# Designing a minibinder against the HigA antidote protein

The target was a bacterial HigA family antidote protein, the antitoxin half of a toxin–antitoxin module. Its binding site combined helical surfaces, where hydrophobic side chains lay among polar and charged ones, with neighbouring loops.

Target sequence: MGTMIRKPTHPGAIIRQDYMEPLSLTVTALAAHLGISRKHLSQVLHERASVTSGLALRLAKAFDTTPDLWLNLQRKRDLWEAERDTPGLENVEPLPGLQDIGKELR

Starting binder, 84 residues: HGEEAIKKVFDVLIENPGEDLVAALKKVAAKIDEETLEALERFFPEFAEKLKSMPRSDEKWEEVRRLFREAFREFIRRRARRRR

Computed backbone of the complex, before any changes:
């Protein structure tokens, strides 16, 4: 029942393509500026690690964005993956009485 | 301050970089206020023209999407230059 059928873009791709590339930033320079290890940043850029709240705050300061920009990108990716990887989700049904009232009123 | 209006719109759009971006662009085009559109016309005229045209075909919306990505990257470069 998800609204996205396509794999959402990981925030690492936005960092690479829309910030590092136009600003000519290397992984080494950006990691130093953010105060995180090169290894950690590389993992995010290769979509092997998530943007946490702490990293979102660092990215927001570095790139003059809100932290929500980064967290919302990550949240969409996480939900897409969880929809496919959450055992028993298909067994959870709406509680009686909370169904869409619009169906009854038509 | 036209740049701030552009920044607000661009930040919302980059949050939707895949197929959602075309949907986000359609919503922005339908609701864009006059001040923001004038700023876009001044700084990114080709993108603004295509966005304002409200194209009917998915192929033309992909053109608008490509123009947005180019405009966004140039906006980032301009911001970096102004801050020094």
């Amino acid at each position: 029942m998800g609204t996205m059928i396509r794999k959402p873009t990981h925030p690492g791709a936005i960092i690479r393509q829309d910030y590092m590339e136009p600003l000519s930033l290397t992984v080494t320079a950006l990691a130093a500026h953010l105060g995180i290890s090169r290894k950690h940043l590389s993992q995010v850029l290769h979509e092997r690690a998530s943007v946490t709240s702490g990293l979102a705050l660092r990215l927001a300061k570095a790139f003059d964005t809100t932290p929500d920009l980064w967290l919302n990108l990550q949240r969409k990716r996480d939900l897409w993956e969880a929809e496919r990887d959450t055992p028993g989700l298909e067994n959870v049904e709406p509680l009686p009485g909370l169904q869409d009232i619009g169906k009854e009123l038509r | 301050h036209g740049e701030e209006a552009i920044k607000k719109v661009f930040d919302v759009l980059i949050e939707n970089p895949g197929e959602d971006l075309v949907a986000a662009l359609k919503k922005v085009a339908a609701k864009i206020d006059e001040e923001t559109l004038e700023a876009l016309e001044r700084f990114f005229p080709e993108f603004a023209e295509k966005l304002k045209s409200m194209p009917r075909s998915d192929e033309k919306w992909e053109e608008v999407r490509r123009l947005f990505r180019e405009a966004f990257r140039e906006f980032i470069r301009r911001r970096a230059r102004r801050r020094r």

All structures and changes in binding described here came from computation, not measurement.

At the start, binder helix 1 lay against target Ile14, Asp64, Leu69, Asn72 and Lys76, and the following loop reached target Arg6 and Thr9. Binder helix 5 covered target Gln17, Asp18, Tyr19, Pro22 and Leu23. Each trial edited the best binder so far, called the baseline.

Trial 1. Changing arginine 69 to lysine, phenylalanine 72 to aspartate and arginine 73 to phenylalanine gave far lower predicted affinity. Both arginines had formed salt bridges with target Asp18, while the phenylalanine rested against target Asp18 and Tyr19. The variant could not be placed reliably, but removing a positive charge and adding a negative one beside an aspartate was plausibly unfavorable.

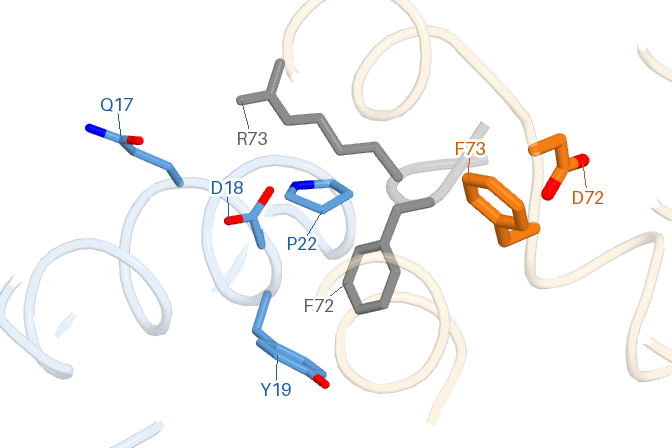
Arginine 73 to phenylalanine and phenylalanine 72 to aspartate, overlaid on the baseline pose near target Asp18 and Tyr19, with old side chains gray, new ones orange and target residues blue. The close-ups each come from a single predicted structure, whose polar contacts are dashed; some don't hold up in repeat predictions, and the text doesn't count them.

Trial 2. With aspartate 20 to serine and isoleucine 76 to leucine, the design was predicted to bind far worse. The aspartate, in helix 2, had only grazed target Met4, whereas the isoleucine packed against target Tyr19 and Leu23. Leucine's different branching may have fitted poorly, though no dependable pose emerged to show it.

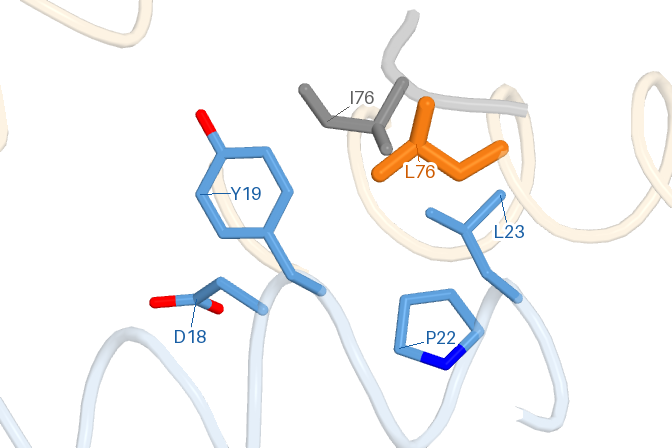
Isoleucine 76 to leucine, beside target Tyr19 and Leu23.

Trial 3. Glutamate 15 to phenylalanine, arginine 79 to glutamate and alanine 80 to leucine left predicted affinity far lower. The original glutamate had hydrogen-bonded to target Asn72, which a phenyl ring cannot do, and the new glutamate risked repulsion from target Asp64. Both explanations remained tentative because the variant's placement was uncertain.

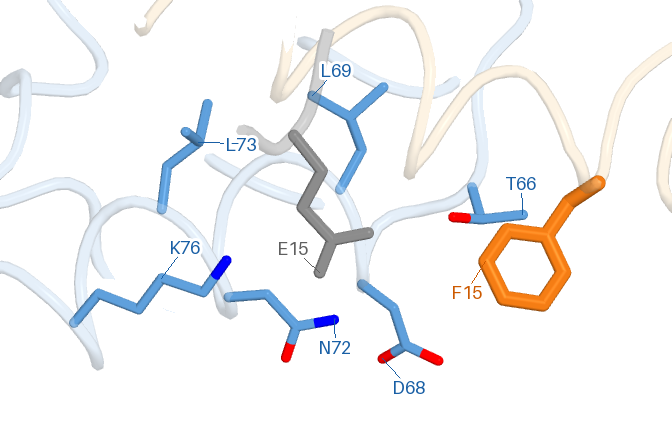
Glutamate 15 to phenylalanine, overlaid on the baseline pose near target Leu69, Asn72 and Lys76.

Trial 4. A variant carrying asparagine 16 to tryptophan, aspartate 20 to methionine and phenylalanine 72 to leucine was predicted to bind far worse. It gave up the amide that bonded to target Lys76 and the ring that lay against target Tyr19. Without a reliable pose, the replacements' contacts were unknown.

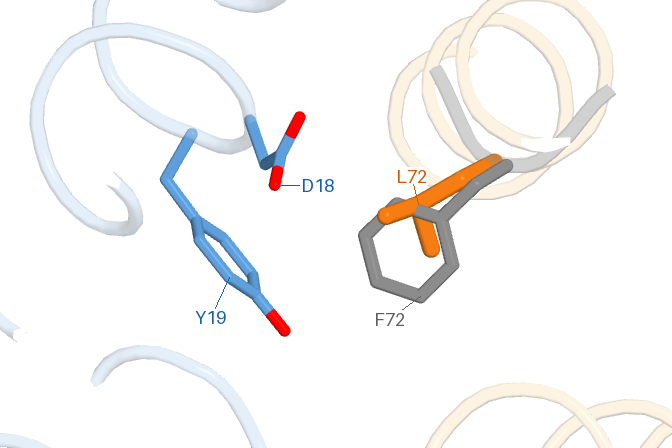
Phenylalanine 72 to leucine, beside target Asp18 and Tyr19.

Trial 5. Proline 17 to aspartate made predicted affinity far higher. The proline, in the loop after helix 1, had packed against target Thr9, Ile14 and Leu73. Aspartate kept the first two contacts and added two hydrogen bonds to target Thr9, one through its side chain and one between backbones. Proline lacks a backbone NH and a polar side chain, so replacing it probably let the loop pair with the target. Nearby, target Arg6 switched its salt bridge from binder Glu19 to binder Glu62. This design became the baseline.

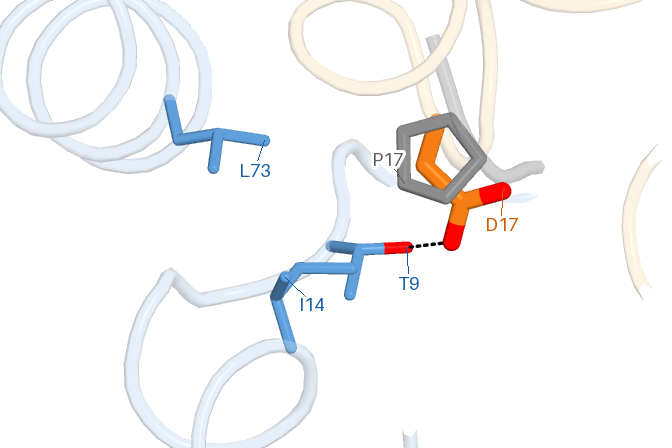
Proline 17 to aspartate, with target Thr9, Ile14 and Leu73.

Trial 6. After aspartate 17 to serine and glycine 18 to tryptophan, the design was predicted to bind far worse. Both original residues had hydrogen-bonded to target Thr9, the glycine through its backbone. No trustworthy pose resulted; losing the carboxylate or crowding the loop with a large ring could have been responsible.

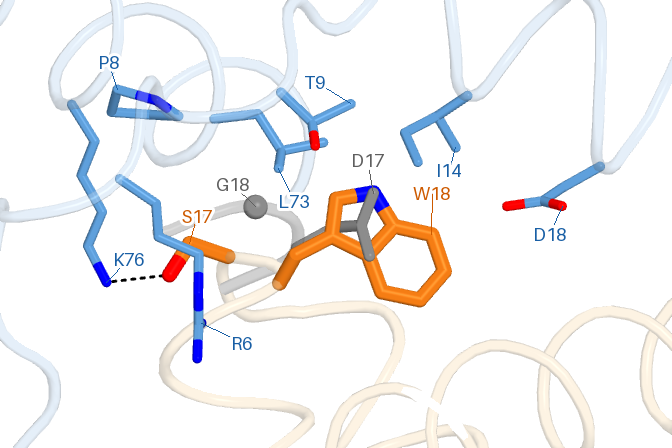
Aspartate 17 to serine and glycine 18 to tryptophan, near target Arg6, Pro8 and Thr9.

Trial 7. Glutamate 15 to alanine with glutamate 19 to glycine left predicted affinity about the same. Binder Ala15 still touched target Leu69 but lost the bond to target Asn72. Binder Gly19 exchanged contacts with target Lys7 and Pro8 for a backbone hydrogen bond to target Arg6. Neither glutamate seemed essential, although opposing effects could have cancelled. The edits were not kept.

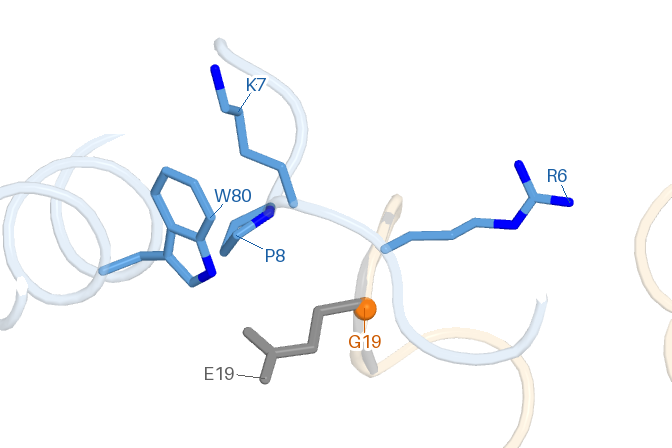
Glutamate 19 to glycine, beside target Arg6, Lys7 and Pro8.

Trial 8. Aspartate 58 to leucine, glutamate 62 to leucine and alanine 80 to arginine, all in helix 5, gave far lower predicted affinity. The edits removed binder Glu62's salt bridge with target Arg6 and put a charge where alanine had brushed the hydrophobic target Leu23. Either might have mattered, but the modelled arrangement was too uncertain to tell.

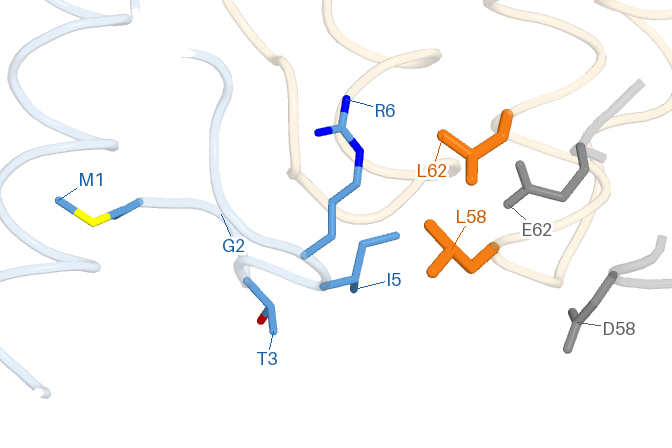
Glutamate 62 to leucine and aspartate 58 to leucine, near target Met1, Thr3 and Arg6.

Trial 9. With glycine 18 to aspartate, isoleucine 76 to leucine and alanine 80 to phenylalanine, predicted affinity was far lower. Binder residues 17 and 18 both lost backbone hydrogen bonds to target Thr9. Binder Leu76 reached target Tyr19 but no longer target Leu23, while the new phenylalanine met target Leu23 and Phe63. The added hydrophobic contact apparently could not offset the losses.

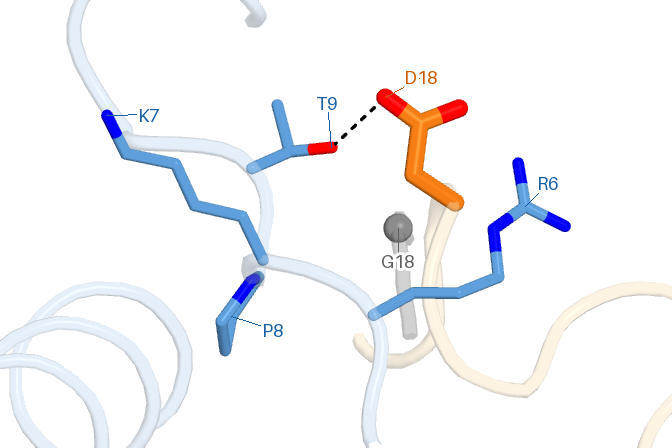
Glycine 18 to aspartate, near target Arg6, Lys7 and Thr9.

Trial 10. The combination of isoleucine 14 to leucine, glutamate 19 to glycine and phenylalanine 72 to histidine was predicted to bind better. Leucine preserved the packing against target Ile14 and Leu69, and glycine only skimmed the target loop. Histidine kept a ring against target Asp18 and Tyr19 while adding a hydrogen bond to that aspartate, which plausibly suited this partly polar patch. Binder Arg69 also gained a bond to target Gln17, while binder Arg73 lost its salt bridge. No edit was isolated, and all three entered the baseline.

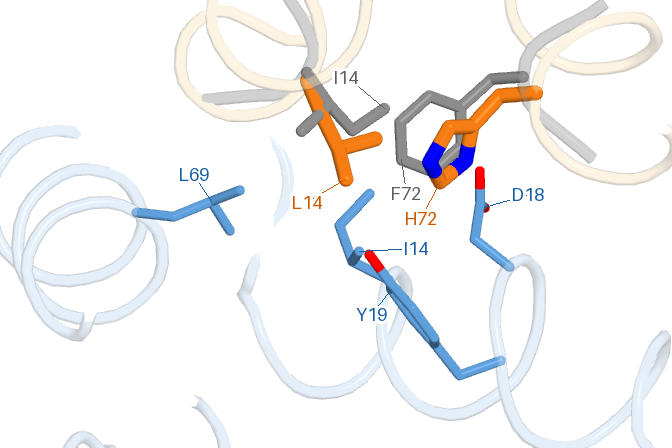
Isoleucine 14 to leucine and phenylalanine 72 to histidine, with target Ile14, Asp18, Tyr19 and Leu69.

Trial 11. Aspartate 17 to leucine and arginine 73 to glutamine produced far lower predicted affinity. Leucine lost both hydrogen bonds to target Thr9. Glutamine retained the arginine's packing against target Gln17, Asp18 and Pro22 and added a bond to the backbone of target Gln17, so the loop edit seemed the likelier cause.

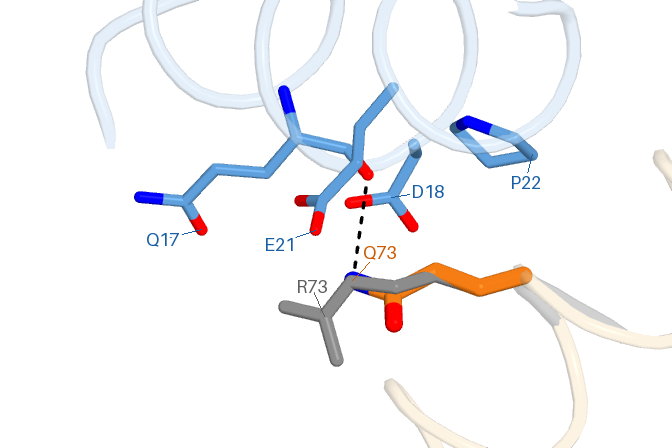
Arginine 73 to glutamine, beside target Gln17, Asp18 and Pro22.

Trial 12. With asparagine 16 to aspartate alone, the design was predicted to bind far worse. At the end of helix 1, a hydrogen bond to target Lys76 became a salt bridge, which by itself did not explain the result. Binder Arg65 also came close to the like-charged target Arg6. That repulsion, or a second negative charge beside binder Asp17, may have outweighed the new pairing.

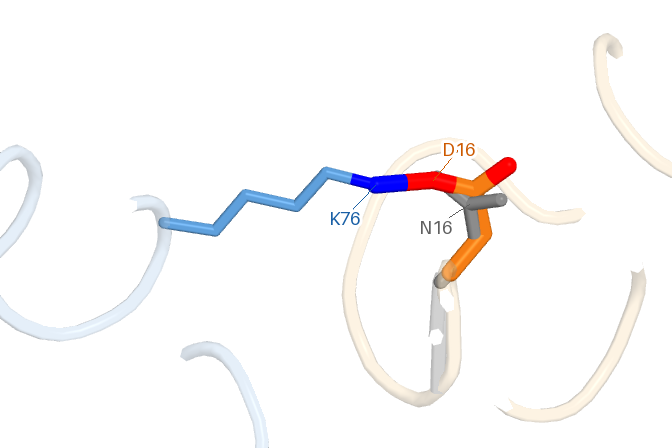
Asparagine 16 to aspartate, beside target Lys76.

Trial 13. Glutamate 62 to aspartate, arginine 65 to aspartate and arginine 79 to proline made predicted affinity far lower. Binder positions 62 and 79 lost salt bridges to target Arg6 and Asp64, respectively, while binder position 65 traded a bond to target Thr9 for a bridge to target Arg6. The binder shifted, losing its Asn16 bond to target Lys76 and its Asp17 backbone pairing with target Thr9. Proline may also have distorted helix 5.

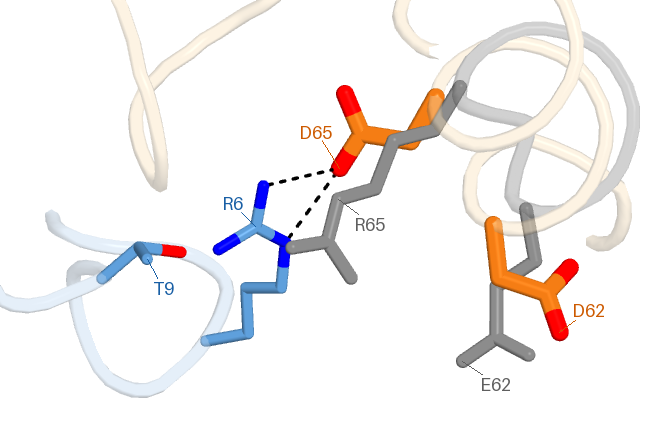
Arginine 65 to aspartate and glutamate 62 to aspartate, with target Arg6 and Thr9.

Trial 14. A design with leucine 14 to valine, glycine 18 to isoleucine and histidine 72 to glutamate was predicted to bind far worse. Its position on the target was unresolved. Valine might have fallen short of target Ile14 and Leu69, isoleucine might have strained the loop, and glutamate might have repelled target Asp18, the histidine's former partner.

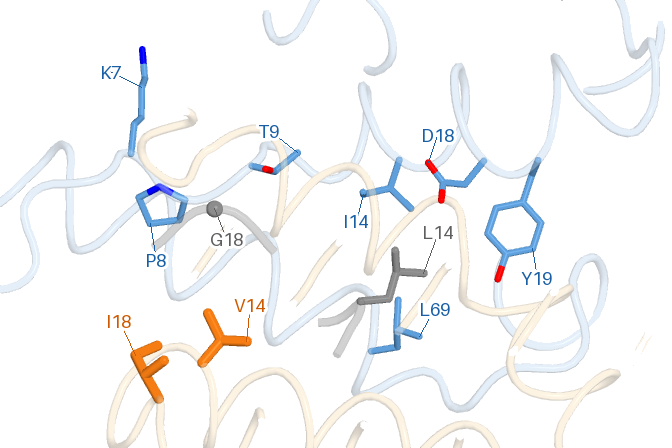
Leucine 14 to valine and glycine 18 to isoleucine, overlaid on the baseline pose near target Thr9, Ile14 and Leu69.

Trial 15. Lysine 7 to arginine with methionine 54 to glycine gave higher predicted affinity. The lysine, in helix 1, had bonded to the backbone of target Asp64, which the arginine hardly reached. Binder loop position 54 had no persistent target contact before or after. Binder Arg83 gained a salt bridge with target Asp64, suggesting an indirect effect, but the edited residues' own contacts did not explain the gain. Both edits joined the baseline.

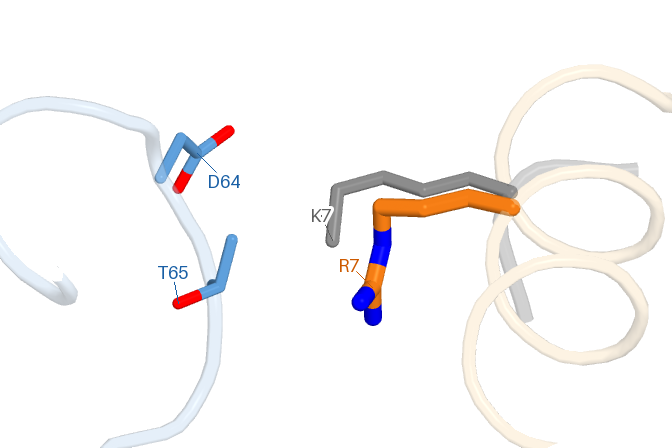
Lysine 7 to arginine, near target Asp64 and Thr65.

Trial 16. After asparagine 16 to glutamate and arginine 79 to tyrosine, the design was predicted to bind worse. Glutamate turned the hydrogen bond with target Lys76 into a salt bridge, while tyrosine did the reverse at target Asp64. This agreed with trial 12 in disfavoring an acid at binder position 16, although losing the arginine could also have contributed.

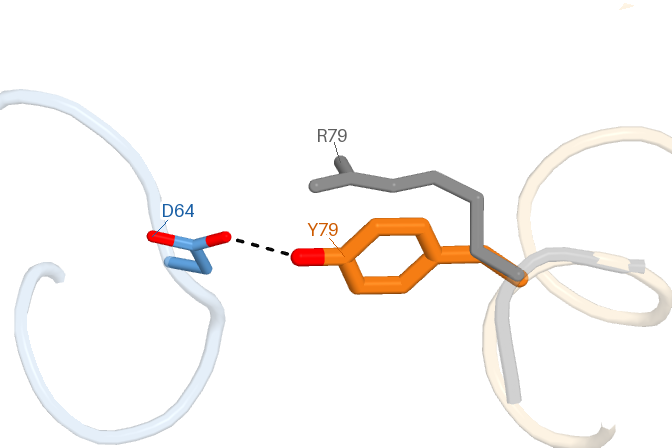
Arginine 79 to tyrosine, beside target Asp64.

Trial 17. Glycine 18 to glutamate resulted in lower predicted affinity. Where glycine had made only glancing contact, glutamate packed against target Pro8 and Thr9, but binder Asp17 lost its backbone pairing with that threonine. The same bond vanished in trial 9, suggesting that glycine allowed a loop shape that larger residues did not.

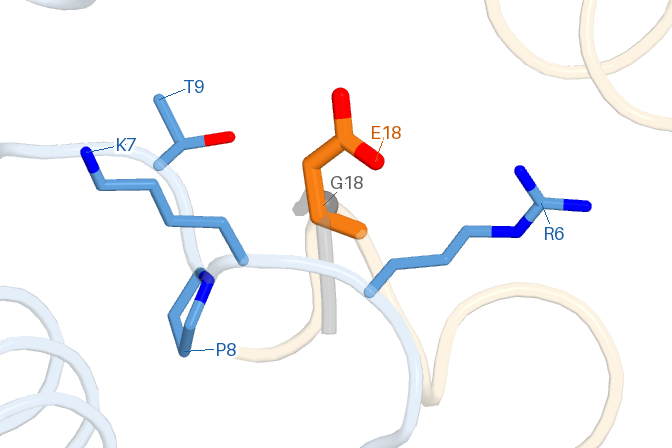
Glycine 18 to glutamate, beside target Pro8 and Thr9.

Trial 18. With aspartate 17 to asparagine and aspartate 58 to threonine, predicted affinity was far lower. Asparagine kept a side-chain hydrogen bond to target Thr9 but lost the backbone bonds and packing there. Threonine gave up the salt bridge that binder Asp58 had by then formed with target Arg6. Either loss could have been costly.

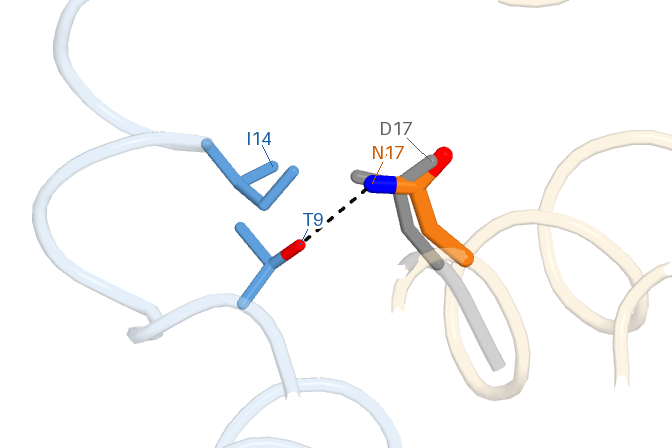
Aspartate 17 to asparagine, with target Thr9 and Ile14.

Trial 19. The variant with asparagine 16 to threonine and arginine 79 to lysine was predicted to bind worse. Lysine preserved the salt bridge to target Asp64, whereas threonine lost the hydrogen bond to target Lys76. This pointed toward binder position 16 without isolating it.

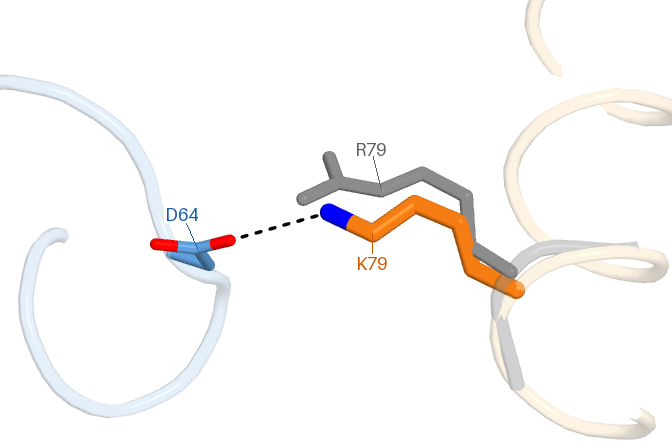
Arginine 79 to lysine, beside target Asp64.

The best design overall came from trial 15 and was predicted to bind far better than the start, with a confidently modelled interface. It carried lysine 7 to arginine, isoleucine 14 to leucine, proline 17 to aspartate, glutamate 19 to glycine, methionine 54 to glycine and phenylalanine 72 to histidine.

Final sequence: HGEEAIRKVFDVLLENDGGDLVAALKKVAAKIDEETLEALERFFPEFAEKLKSGPRSDEKWEEVRRLFREAHREFIRRRARRRR

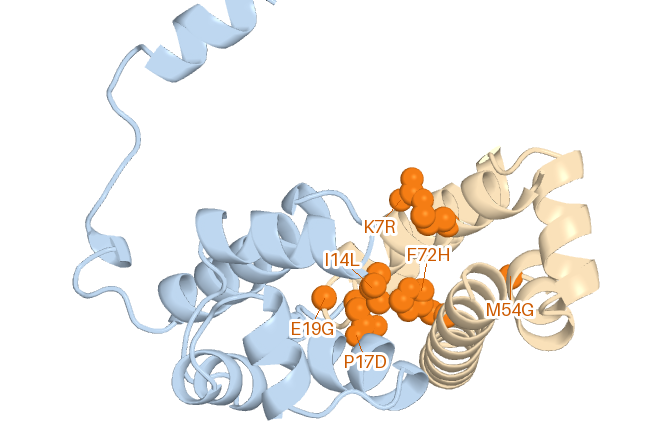
The whole final complex, with the target pale blue, the binder pale orange and side chains that differ from the start as orange spheres.

Against this target, the predictions most clearly favored a binder loop paired with target Thr9: aspartate at position 17, flanked by a flexible glycine at 18 and a neutral asparagine at 16 that bonded to target Lys76. The preferred designs also placed aliphatic side chains on two hydrophobic patches, binder Leu14 against target Ile14 and Leu69, and binder Ile76 against target Tyr19 and Leu23. At binder position 72, a ring able to hydrogen-bond appeared to suit target Asp18 and Tyr19. Complementary charges completed the interface, with binder Arg69 meeting target Asp18, binder Arg79 and Arg83 meeting target Asp64, and an acid at binder position 58 or 62 meeting target Arg6.

The predictions disfavored an acid at binder position 16 and a side chain at 18. On evidence from combined edits only, they also disfavored replacing binder Asp17, putting an acid at 72 or using leucine at 76. Extra packing or a new salt bridge never raised predicted affinity when the backbone pairing with target Thr9 was lost.